# Fitting a nanobody to a HicB family antitoxin

An aspartate projects from a helix of the target, facing two of the binder's arginines, with a pair of aromatic rings and the edge of a β-strand close by. The target is a HicB family antitoxin from a type II toxin-antitoxin system of Bdellovibrionota, and the binder is a 114-residue nanobody. All structures and binding outcomes here are computed predictions, not laboratory measurements.

Target sequence: MKYKGFIGKVEYDESGKVFHGEVLGVADTITFQGQSVKELEKAFKDSVDDYLEFCKQEGLEPQKSVSGETRLRMGEERHIKVALISEQEGKSMNEWLIEAIDQKIKQNAG

Starting nanobody: DVQLQESGGGLVQAGGSLRLSCAASGSMNEKLRYGWWRQAPGKEREFVARISVSNITILADSVKGRFTISIDSAENTLALQMNRLKPEDTAVYYCFAVDEKDYWGQGTQVTVSS

In silico complex, binder last:
Amino acid sequence: MKYKGFIGKVEYDESGKVFHGEVLGVADTITFQGQSVKELEKAFKDSVDDYLEFCKQEGLEPQKSVSGETRLRMGEERHIKVALISEQEGKSMNEWLIEAIDQKIKQNAG
Amino acid sequence: DVQLQESGGGLVQAGGSLRLSCAASGSMNEKLRYGWWRQAPGKEREFVARISVSNITILADSVKGRFTISIDSAENTLALQMNRLKPEDTAVYYCFAVDEKDYWGQGTQVTVSS
Repeated sequence: MKYKGFIGKVEYDESGKVFHGEVLGVADTITFQGQSVKELEKAFKDSVDDYLEFCKQEGLEPQKSVSGETRLRMGEERHIKVALISEQEGKSMNEWLIEAIDQKIKQNAG
Repeated sequence: DVQLQESGGGLVQAGGSLRLSCAASGSMNEKLRYGWWRQAPGKEREFVARISVSNITILADSVKGRFTISIDSAENTLALQMNRLKPEDTAVYYCFAVDEKDYWGQGTQVTVSS
């Protein structure tokens, strides 16, 4: 689920016989629940809106759990290939990888 | 107006657990958010947890995986289960409720010995 740039993850809670949701991409833990798709969608949107209002009330910026940097273990074969391709295109390895990431993201939005 | 009464504070050894309770006056409702803040000596208050009657929950990163907040709207109570307590959790814990106004309890002392 997506709303205002946040992503919701849902799983079934057998003990509570409900679906348990969590908002991803923030350092604080934000959770919601529901027993139907419609309830879960509403609860997700409400949890995001509540968090943004909470941050506004307290003068806080929503705290992201990511830095924009991550470690990638490509393996030797992919590393060599990406290095050759990026050089052929006149780009740094980082620039080339970002373009590939953007392309993949665009395909999944689509 | 909402009146709030905390209970369950005390002294506990590091690694131990405590359960705080808060009784709220009047019926709990969807417009209010309930929760806990804490204040250690000489420090500013710190957000701990927030919950709605529909179980929309916010838990601060500093207590992630150790604390759980819950609400019983039929009994007009909320609870904070605190596990794996550390000396840095030592503080006065305040129950709060908020809508357009802030409502605060008197606070309950939690002391975690090393």

Numbering runs sequentially along each chain rather than following an antibody scheme. Every replacement is in the binder, and each mutant is made from and compared with the parent, meaning the best design so far.

## CDR3 and the strand edge

Should I expect Lys101→Thr, at a CDR3 residue with no lasting hold on the target, to leave binding intact or change it?

Leave it intact, the prediction says, so the parent is kept. Threonine finds no steady partner either, which probably explains why losing the charge matters so little.

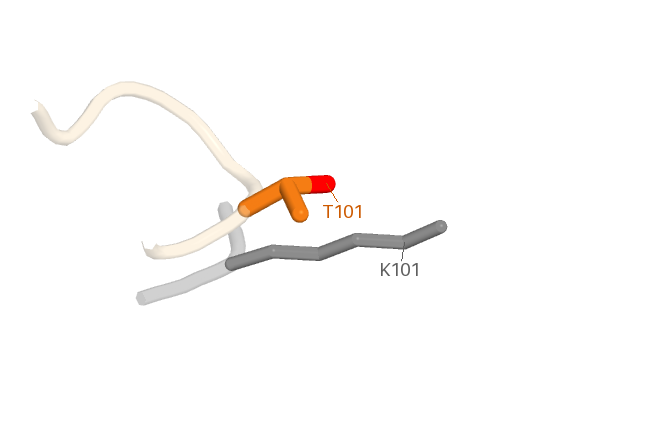
Lys101→Thr, with the old side chain gray and the new one orange; target residues, blue in close-ups, are too distant to appear here. In every panel, a dashed line is a polar contact in that particular model; the text counts only contacts that most of the models share.

In CDR2, Thr57 makes a backbone-to-backbone hydrogen bond with the target's Thr31. Which way does binding move with Thr57→Asp?

Downward: predicted binding deteriorates, and the mutant cannot be placed reliably on the target. Although the bond belongs to the backbone, the side chain influences backbone shape, and aspartate may suit this strand-like pairing poorly.

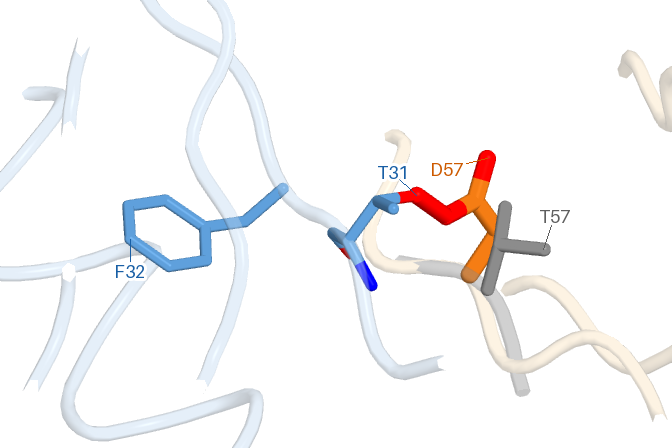
Thr57→Asp beside the target's Thr31 and Phe32.

The binder's Asn55 rests against the target's Gln33, while Asp102 in CDR3 has no steady contact. Does Asn55→Leu + Asp102→Tyr improve or worsen binding?

It improves predicted binding, and this mutant becomes the parent. Leu55 still lies against Gln33, and Tyr102 now meets the target's Glu58 and hydrogen-bonds to it. Removing a negative charge near an acidic surface may help, but neither replacement is tested alone, so the credit cannot be divided.

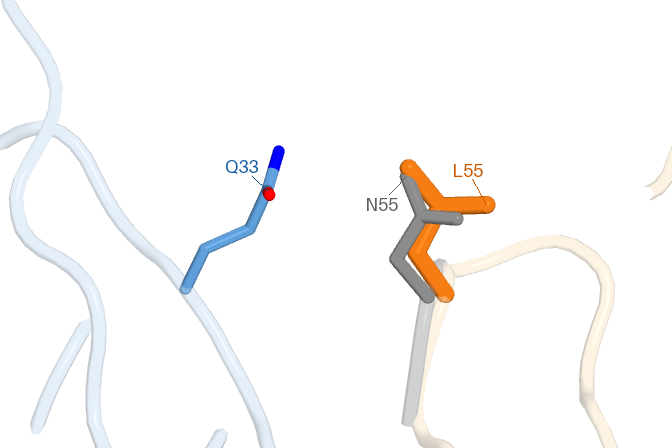
Asn55→Leu next to the target's Gln33.

Does Leu59→Tyr, at a CDR2 residue whose backbone pairs with that of the target's Thr29, affect binding?

It seems to: modelled binding weakens. Tyr59 keeps the backbone bond, and both it and the binder's Lys64 now lean on Thr29, while the binder's Thr57 gains a hydrogen bond to the target's Thr31. These added contacts do not explain the loss, and they warn against judging a design by contacts alone.

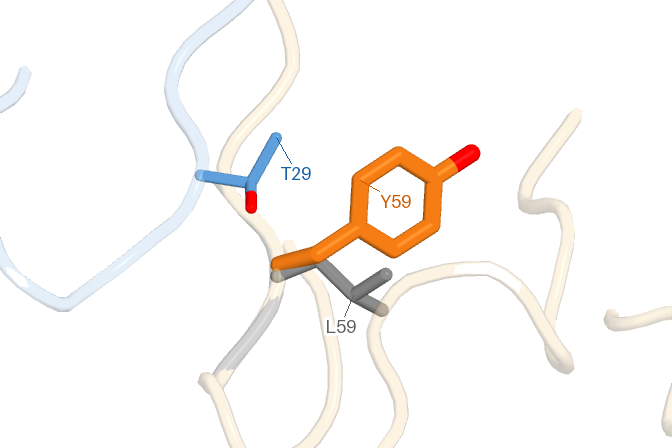
Leu59→Tyr alongside the target's Thr29.

## Between strand and helix

Ile58 in CDR2 nestles against the target's Ile30 on the strand and Tyr51 on the helix. Should I expect Ile58→Trp to leave binding intact or change it?

Change it, for the better, by prediction, and Trp58 is carried forward. It keeps both neighbours, reaches the target's Phe54 and Asp28, and hydrogen-bonds to the latter. The large indole probably fills this space more fully while offering a polar NH.

Elsewhere, the binder's Trp37 gains contact with Phe54. Its Arg33 and Arg50 lose their packing against the target's Asp50 and Phe54, respectively, and its Tyr102 loses the hydrogen bond to Glu58.

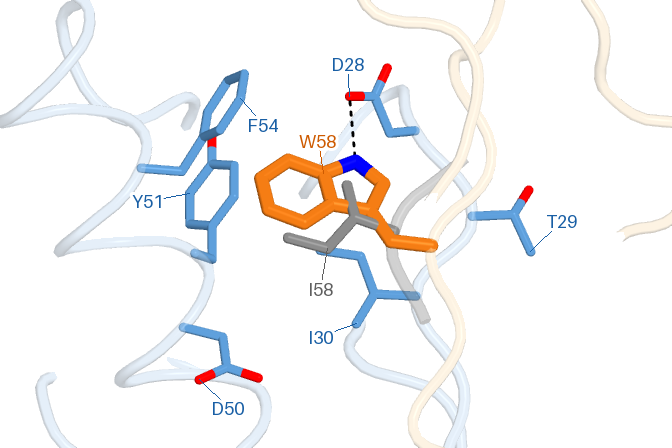
Ile58→Trp among the target's Asp28, Thr29, Ile30, Asp50, Tyr51 and Phe54.

With Trp58 bridging strand and helix, Ile56 of CDR2 sits against the target's Asp46 and Ser47. In which direction does Ile56→His + Trp58→Tyr take binding?

Downward: computed binding deteriorates. Tyr58 keeps the tryptophan's partners, while His56 trades Ser47 for the target's Ala43. The binder's two arginines regain their packing, and its Asp99 gains a backbone hydrogen bond with the target's Gln57. A smaller ring at 58 or a more polar residue at 56 could be responsible.

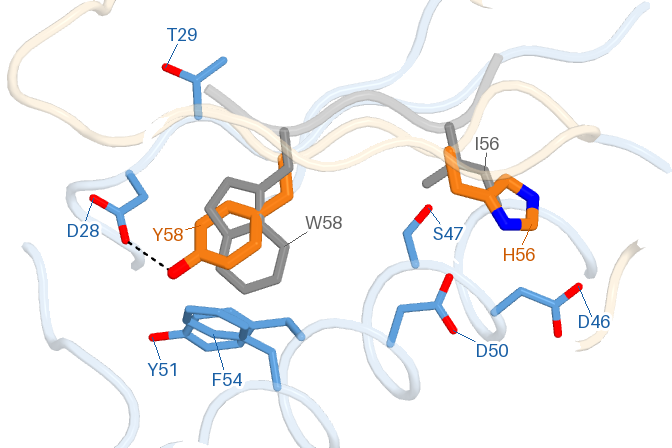
Ile56→His + Trp58→Tyr with the target's Asp28, Thr29, Asp46, Ser47, Asp50, Tyr51 and Phe54.

The binder's Thr57 pairs with the target's Thr31, and its Tyr102 now only grazes the target's Phe54, Gln57 and Glu58. Can you tell me whether Thr57→Asn + Tyr102→Leu improves or worsens binding?

It worsens predicted binding greatly, and no convincing complex forms. Asparagine, like aspartate, is a poor strand former, but the leucine may also contribute.

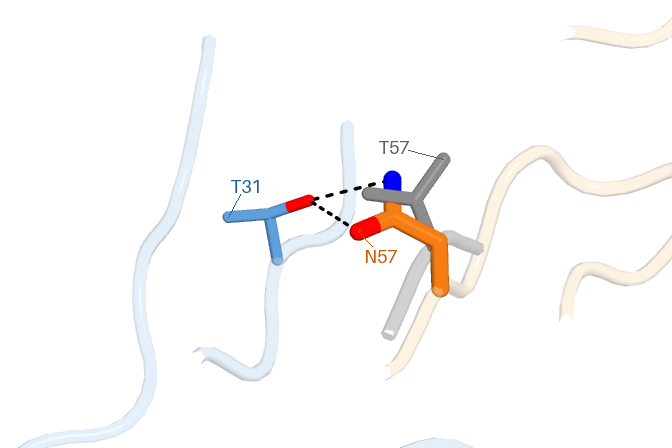
Thr57→Asn opposite the target's Thr31.

## The acidic helix and the rim

Arg50 in CDR2 forms a salt bridge with the target's Asp50 and hydrogen-bonds to its backbone. Does Arg50→Tyr affect how the nanobody binds?

It seems to: predicted binding weakens sharply, leaving the binder's position uncertain. A neutral ring cannot replace the charge pairing, which is the likely cause.

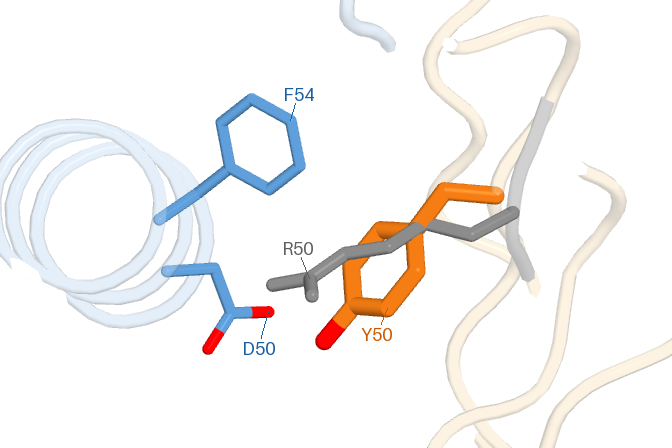
Arg50→Tyr, laid onto the parent's pose, near the target's Asp50 and Phe54.

Should I expect Tyr102→Arg to change binding, given that the tyrosine brushes the target's Phe54, Gln57 and Glu58?

Predicted binding stays about the same, and the parent keeps its tyrosine. Arg102 does form a salt bridge with Glu58. At the rim, that attraction may only just repay the cost of pulling both charges away from water.

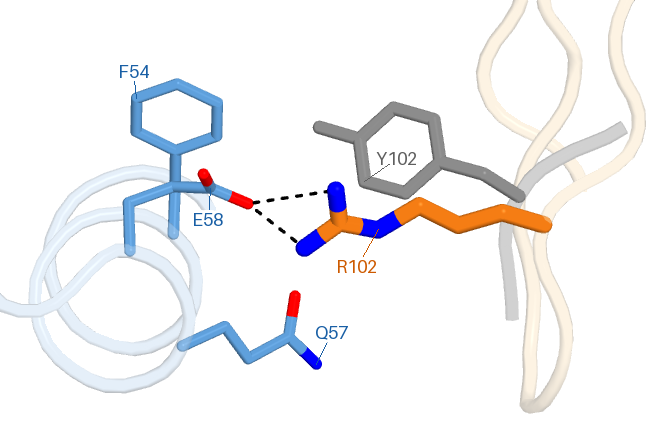
Tyr102→Arg by the target's Phe54, Gln57 and Glu58.

For Arg50→Ile, which replaces the binder arginine paired with the target's Asp50, what is the direction of any change?

Steeply downward in the prediction, with no dependable binding arrangement. An aromatic and an aliphatic side chain both fail here, suggesting that the position needs arginine's charge and reach.

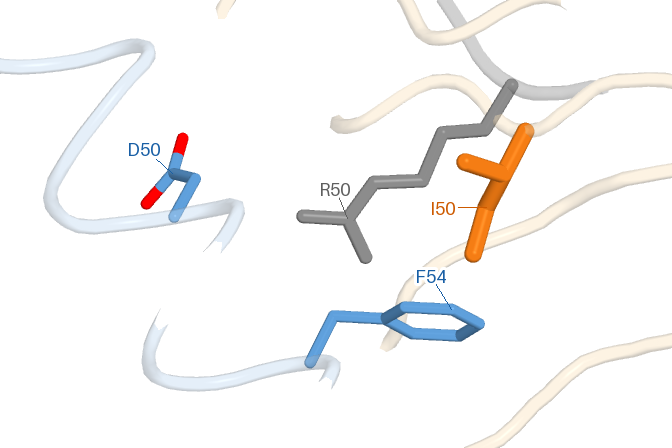
Arg50→Ile facing the target's Asp50 and Phe54.

Arg33 in CDR1 makes the other salt bridge to the target's Asp50, and Ser54 in CDR2 skims the target's Gln33. Does Arg33→Pro + Ser54→Asp improve or worsen binding?

It worsens modelled binding severely, and the nanobody has no clear placement. Proline removes the positive charge and may distort CDR1, while aspartate adds negative charge toward an acidic target. This pair alone cannot separate those effects.

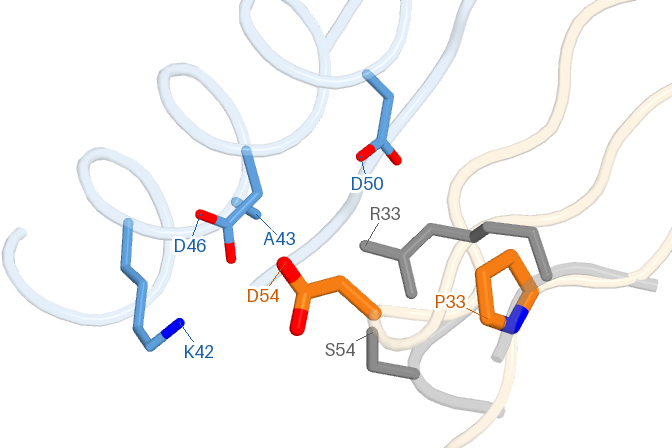
Arg33→Pro + Ser54→Asp, superimposed on the parent's pose, with the target's Lys42, Ala43, Asp46 and Asp50.

Does Ser54→Asp by itself affect binding, when the serine's only contact is a light one with the target's Gln33?

It appears to: computed binding weakens, though less than with the pair, which suggests that Arg33→Pro does harm of its own. Asp54 still just reaches Gln33, so the contacts offer no explanation. Longer-range repulsion or a change in loop shape is possible.

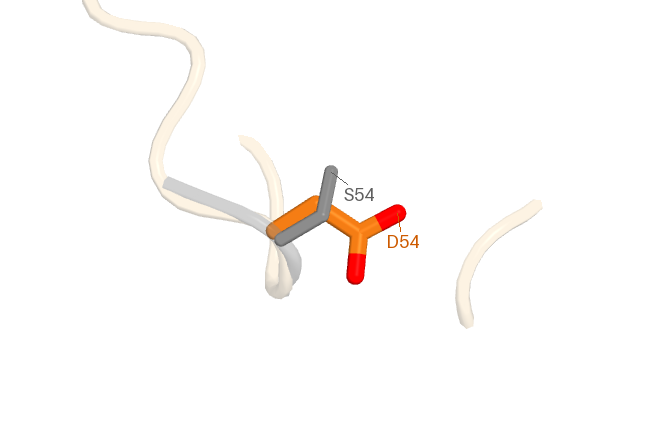
Ser54→Asp, with no target residue near enough to draw.

Would Tyr102→Trp, at the CDR3 residue that lightly meets the target's Phe54, Gln57 and Glu58, leave binding intact or change it?

Change it, much for the worse, with no trustworthy complex predicted. Since flexible arginine is tolerated, the broad, rigid indole may be hard to accommodate, although such faint contacts hardly account for so large a loss.

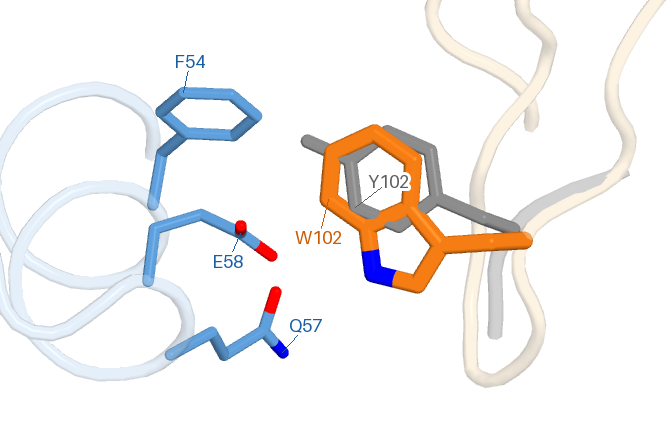
Tyr102→Trp near the target's Phe54, Gln57 and Glu58.

## Along CDR2

The binder's Trp58 touches the target's Asp28, Ile30, Tyr51 and Phe54. Which way does Trp58→Pro move binding?

Far downward: the prediction no longer settles on a bound arrangement. Proline gives up the ring's surface and its hydrogen bond to Asp28, and it may also bend the stretch that pairs with the target's strand.

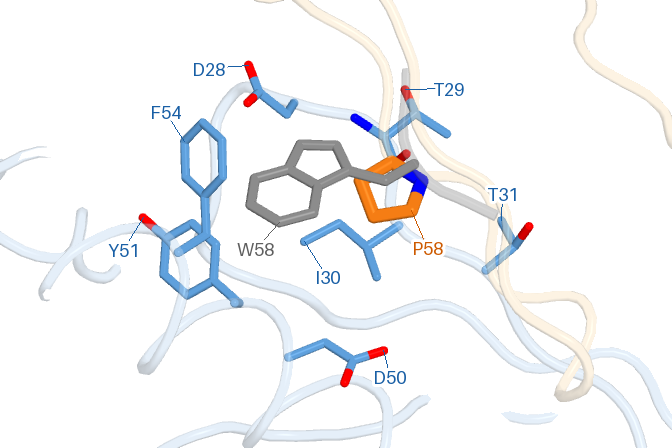
Trp58→Pro, placed on the parent's pose, amid the target's Asp28, Thr29, Ile30, Thr31, Asp50, Tyr51 and Phe54.

Can you tell me whether Ser54→Tyr, at the serine that just reaches the target's Gln33, improves or worsens binding?

It worsens predicted binding greatly, and the binder's placement becomes uncertain. With aspartate also unfavourable, this part of the loop may need a small, neutral residue for its own shape, even though it makes little contact.

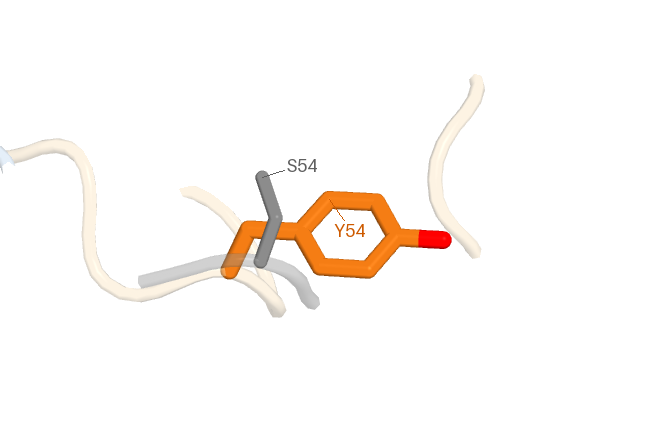
Ser54→Tyr, with no target residue within drawing distance.

Does Thr57→Gln, at the backbone link to the target's Thr31, affect binding?

It seems to: predicted binding improves, and this mutant becomes the parent. The backbone bond persists and no new contact explains the gain. Glutamine generally suits strands better than aspartate or asparagine, which would fit the earlier results, but its advantage over threonine is unclear.

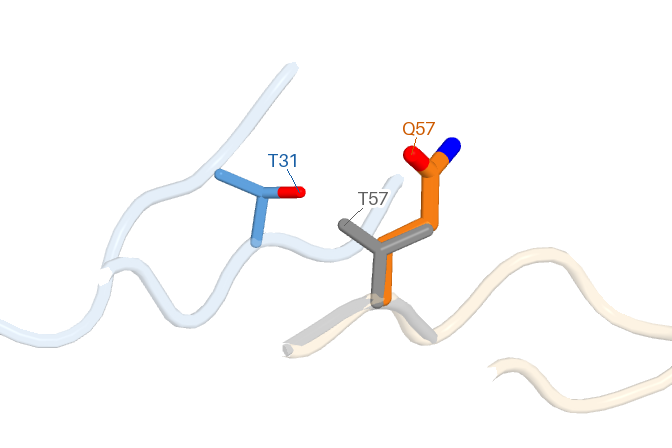
Thr57→Gln across from the target's Thr31.

The binder's Trp58 hydrogen-bonds to the target's Asp28 and lies against its Ile30, Tyr51 and Phe54. Should I expect Trp58→Gly to leave binding intact or change it?

Change it, greatly for the worse in the prediction, and no well-defined complex emerges. Glycine has no side chain, so it probably leaves the space between strand and helix empty and loosens the backbone.

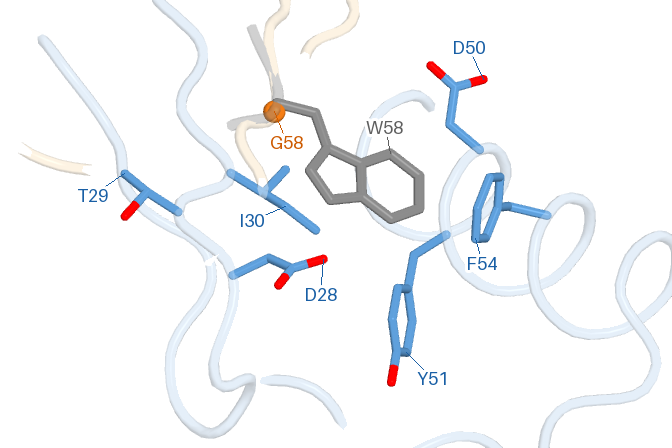
Trp58→Gly, overlaid on the parent's pose, with the target's Asp28, Thr29, Ile30, Asp50, Tyr51 and Phe54.

The binder's Ile56 lies against the target's Asp46 and Ser47, and its Tyr102 grazes the target's Phe54 and Gln57. In which direction does binding go with Ile56→Asp + Tyr102→Ser?

Sharply downward in the prediction, with no reliable fit to the target. Asp56 would put a negative charge beside Asp46 in place of a nonpolar contact. That is a plausible cause, but the effect of Ser102 is not isolated.

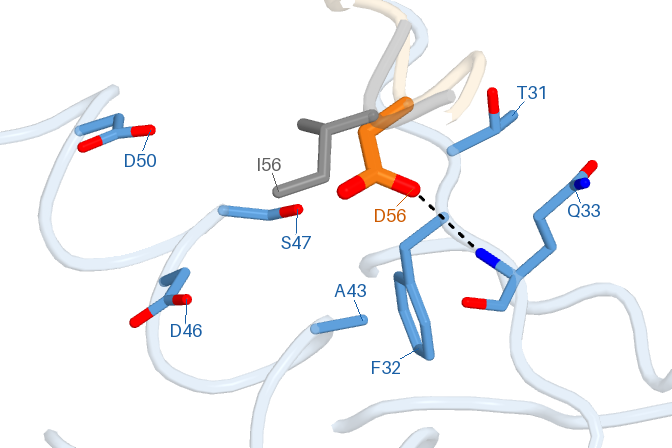
Ile56→Asp among the target's Thr31, Phe32, Gln33, Ala43, Asp46, Ser47 and Asp50.

## The whole interface

The best design carries Asn55→Leu + Thr57→Gln + Ile58→Trp + Asp102→Tyr. It is predicted to bind far better than the starting nanobody, with moderate confidence in the interface.

Final nanobody: DVQLQESGGGLVQAGGSLRLSCAASGSMNEKLRYGWWRQAPGKEREFVARISVSLIQWLADSVKGRFTISIDSAENTLALQMNRLKPEDTAVYYCFAVDEKYYWGQGTQVTVSS

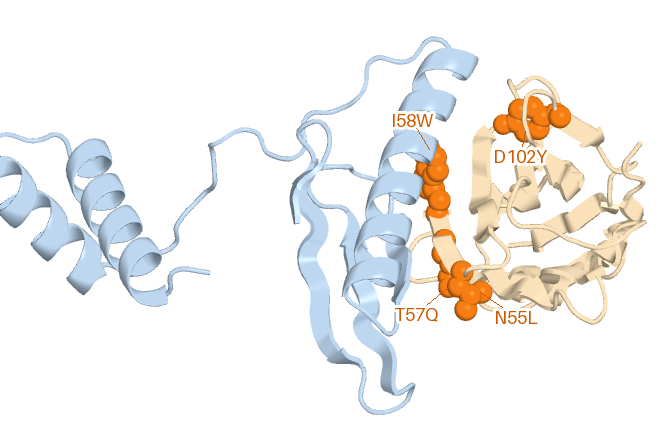
The final complex, with the target pale blue, the binder pale orange and the side chains that differ from the start as orange spheres.

What does this target want from a binder?

The predictions favour a CDR2 whose backbone at 57 and 59 pairs with the target's Thr31 and Thr29, with glutamine and leucine the best residues tried there. Between them, a large aromatic at 58, preferably tryptophan, covers the target's Ile30, Tyr51 and Phe54 and hydrogen-bonds to its Asp28. They also favour binder arginines at 33 and 50 facing the target's Asp50, a small neutral residue at 54, tyrosine or arginine at 102 and, less certainly, aliphatic side chains at 55 and 56. The framework's Trp37 and Phe47 add contact with the target's Phe54.

The predictions argue against removing the binder's Arg50, emptying position 58, or placing aspartate at 54 or 57. Extra bulk also fares poorly as tyrosine at 54 or 59 and as tryptophan at 102.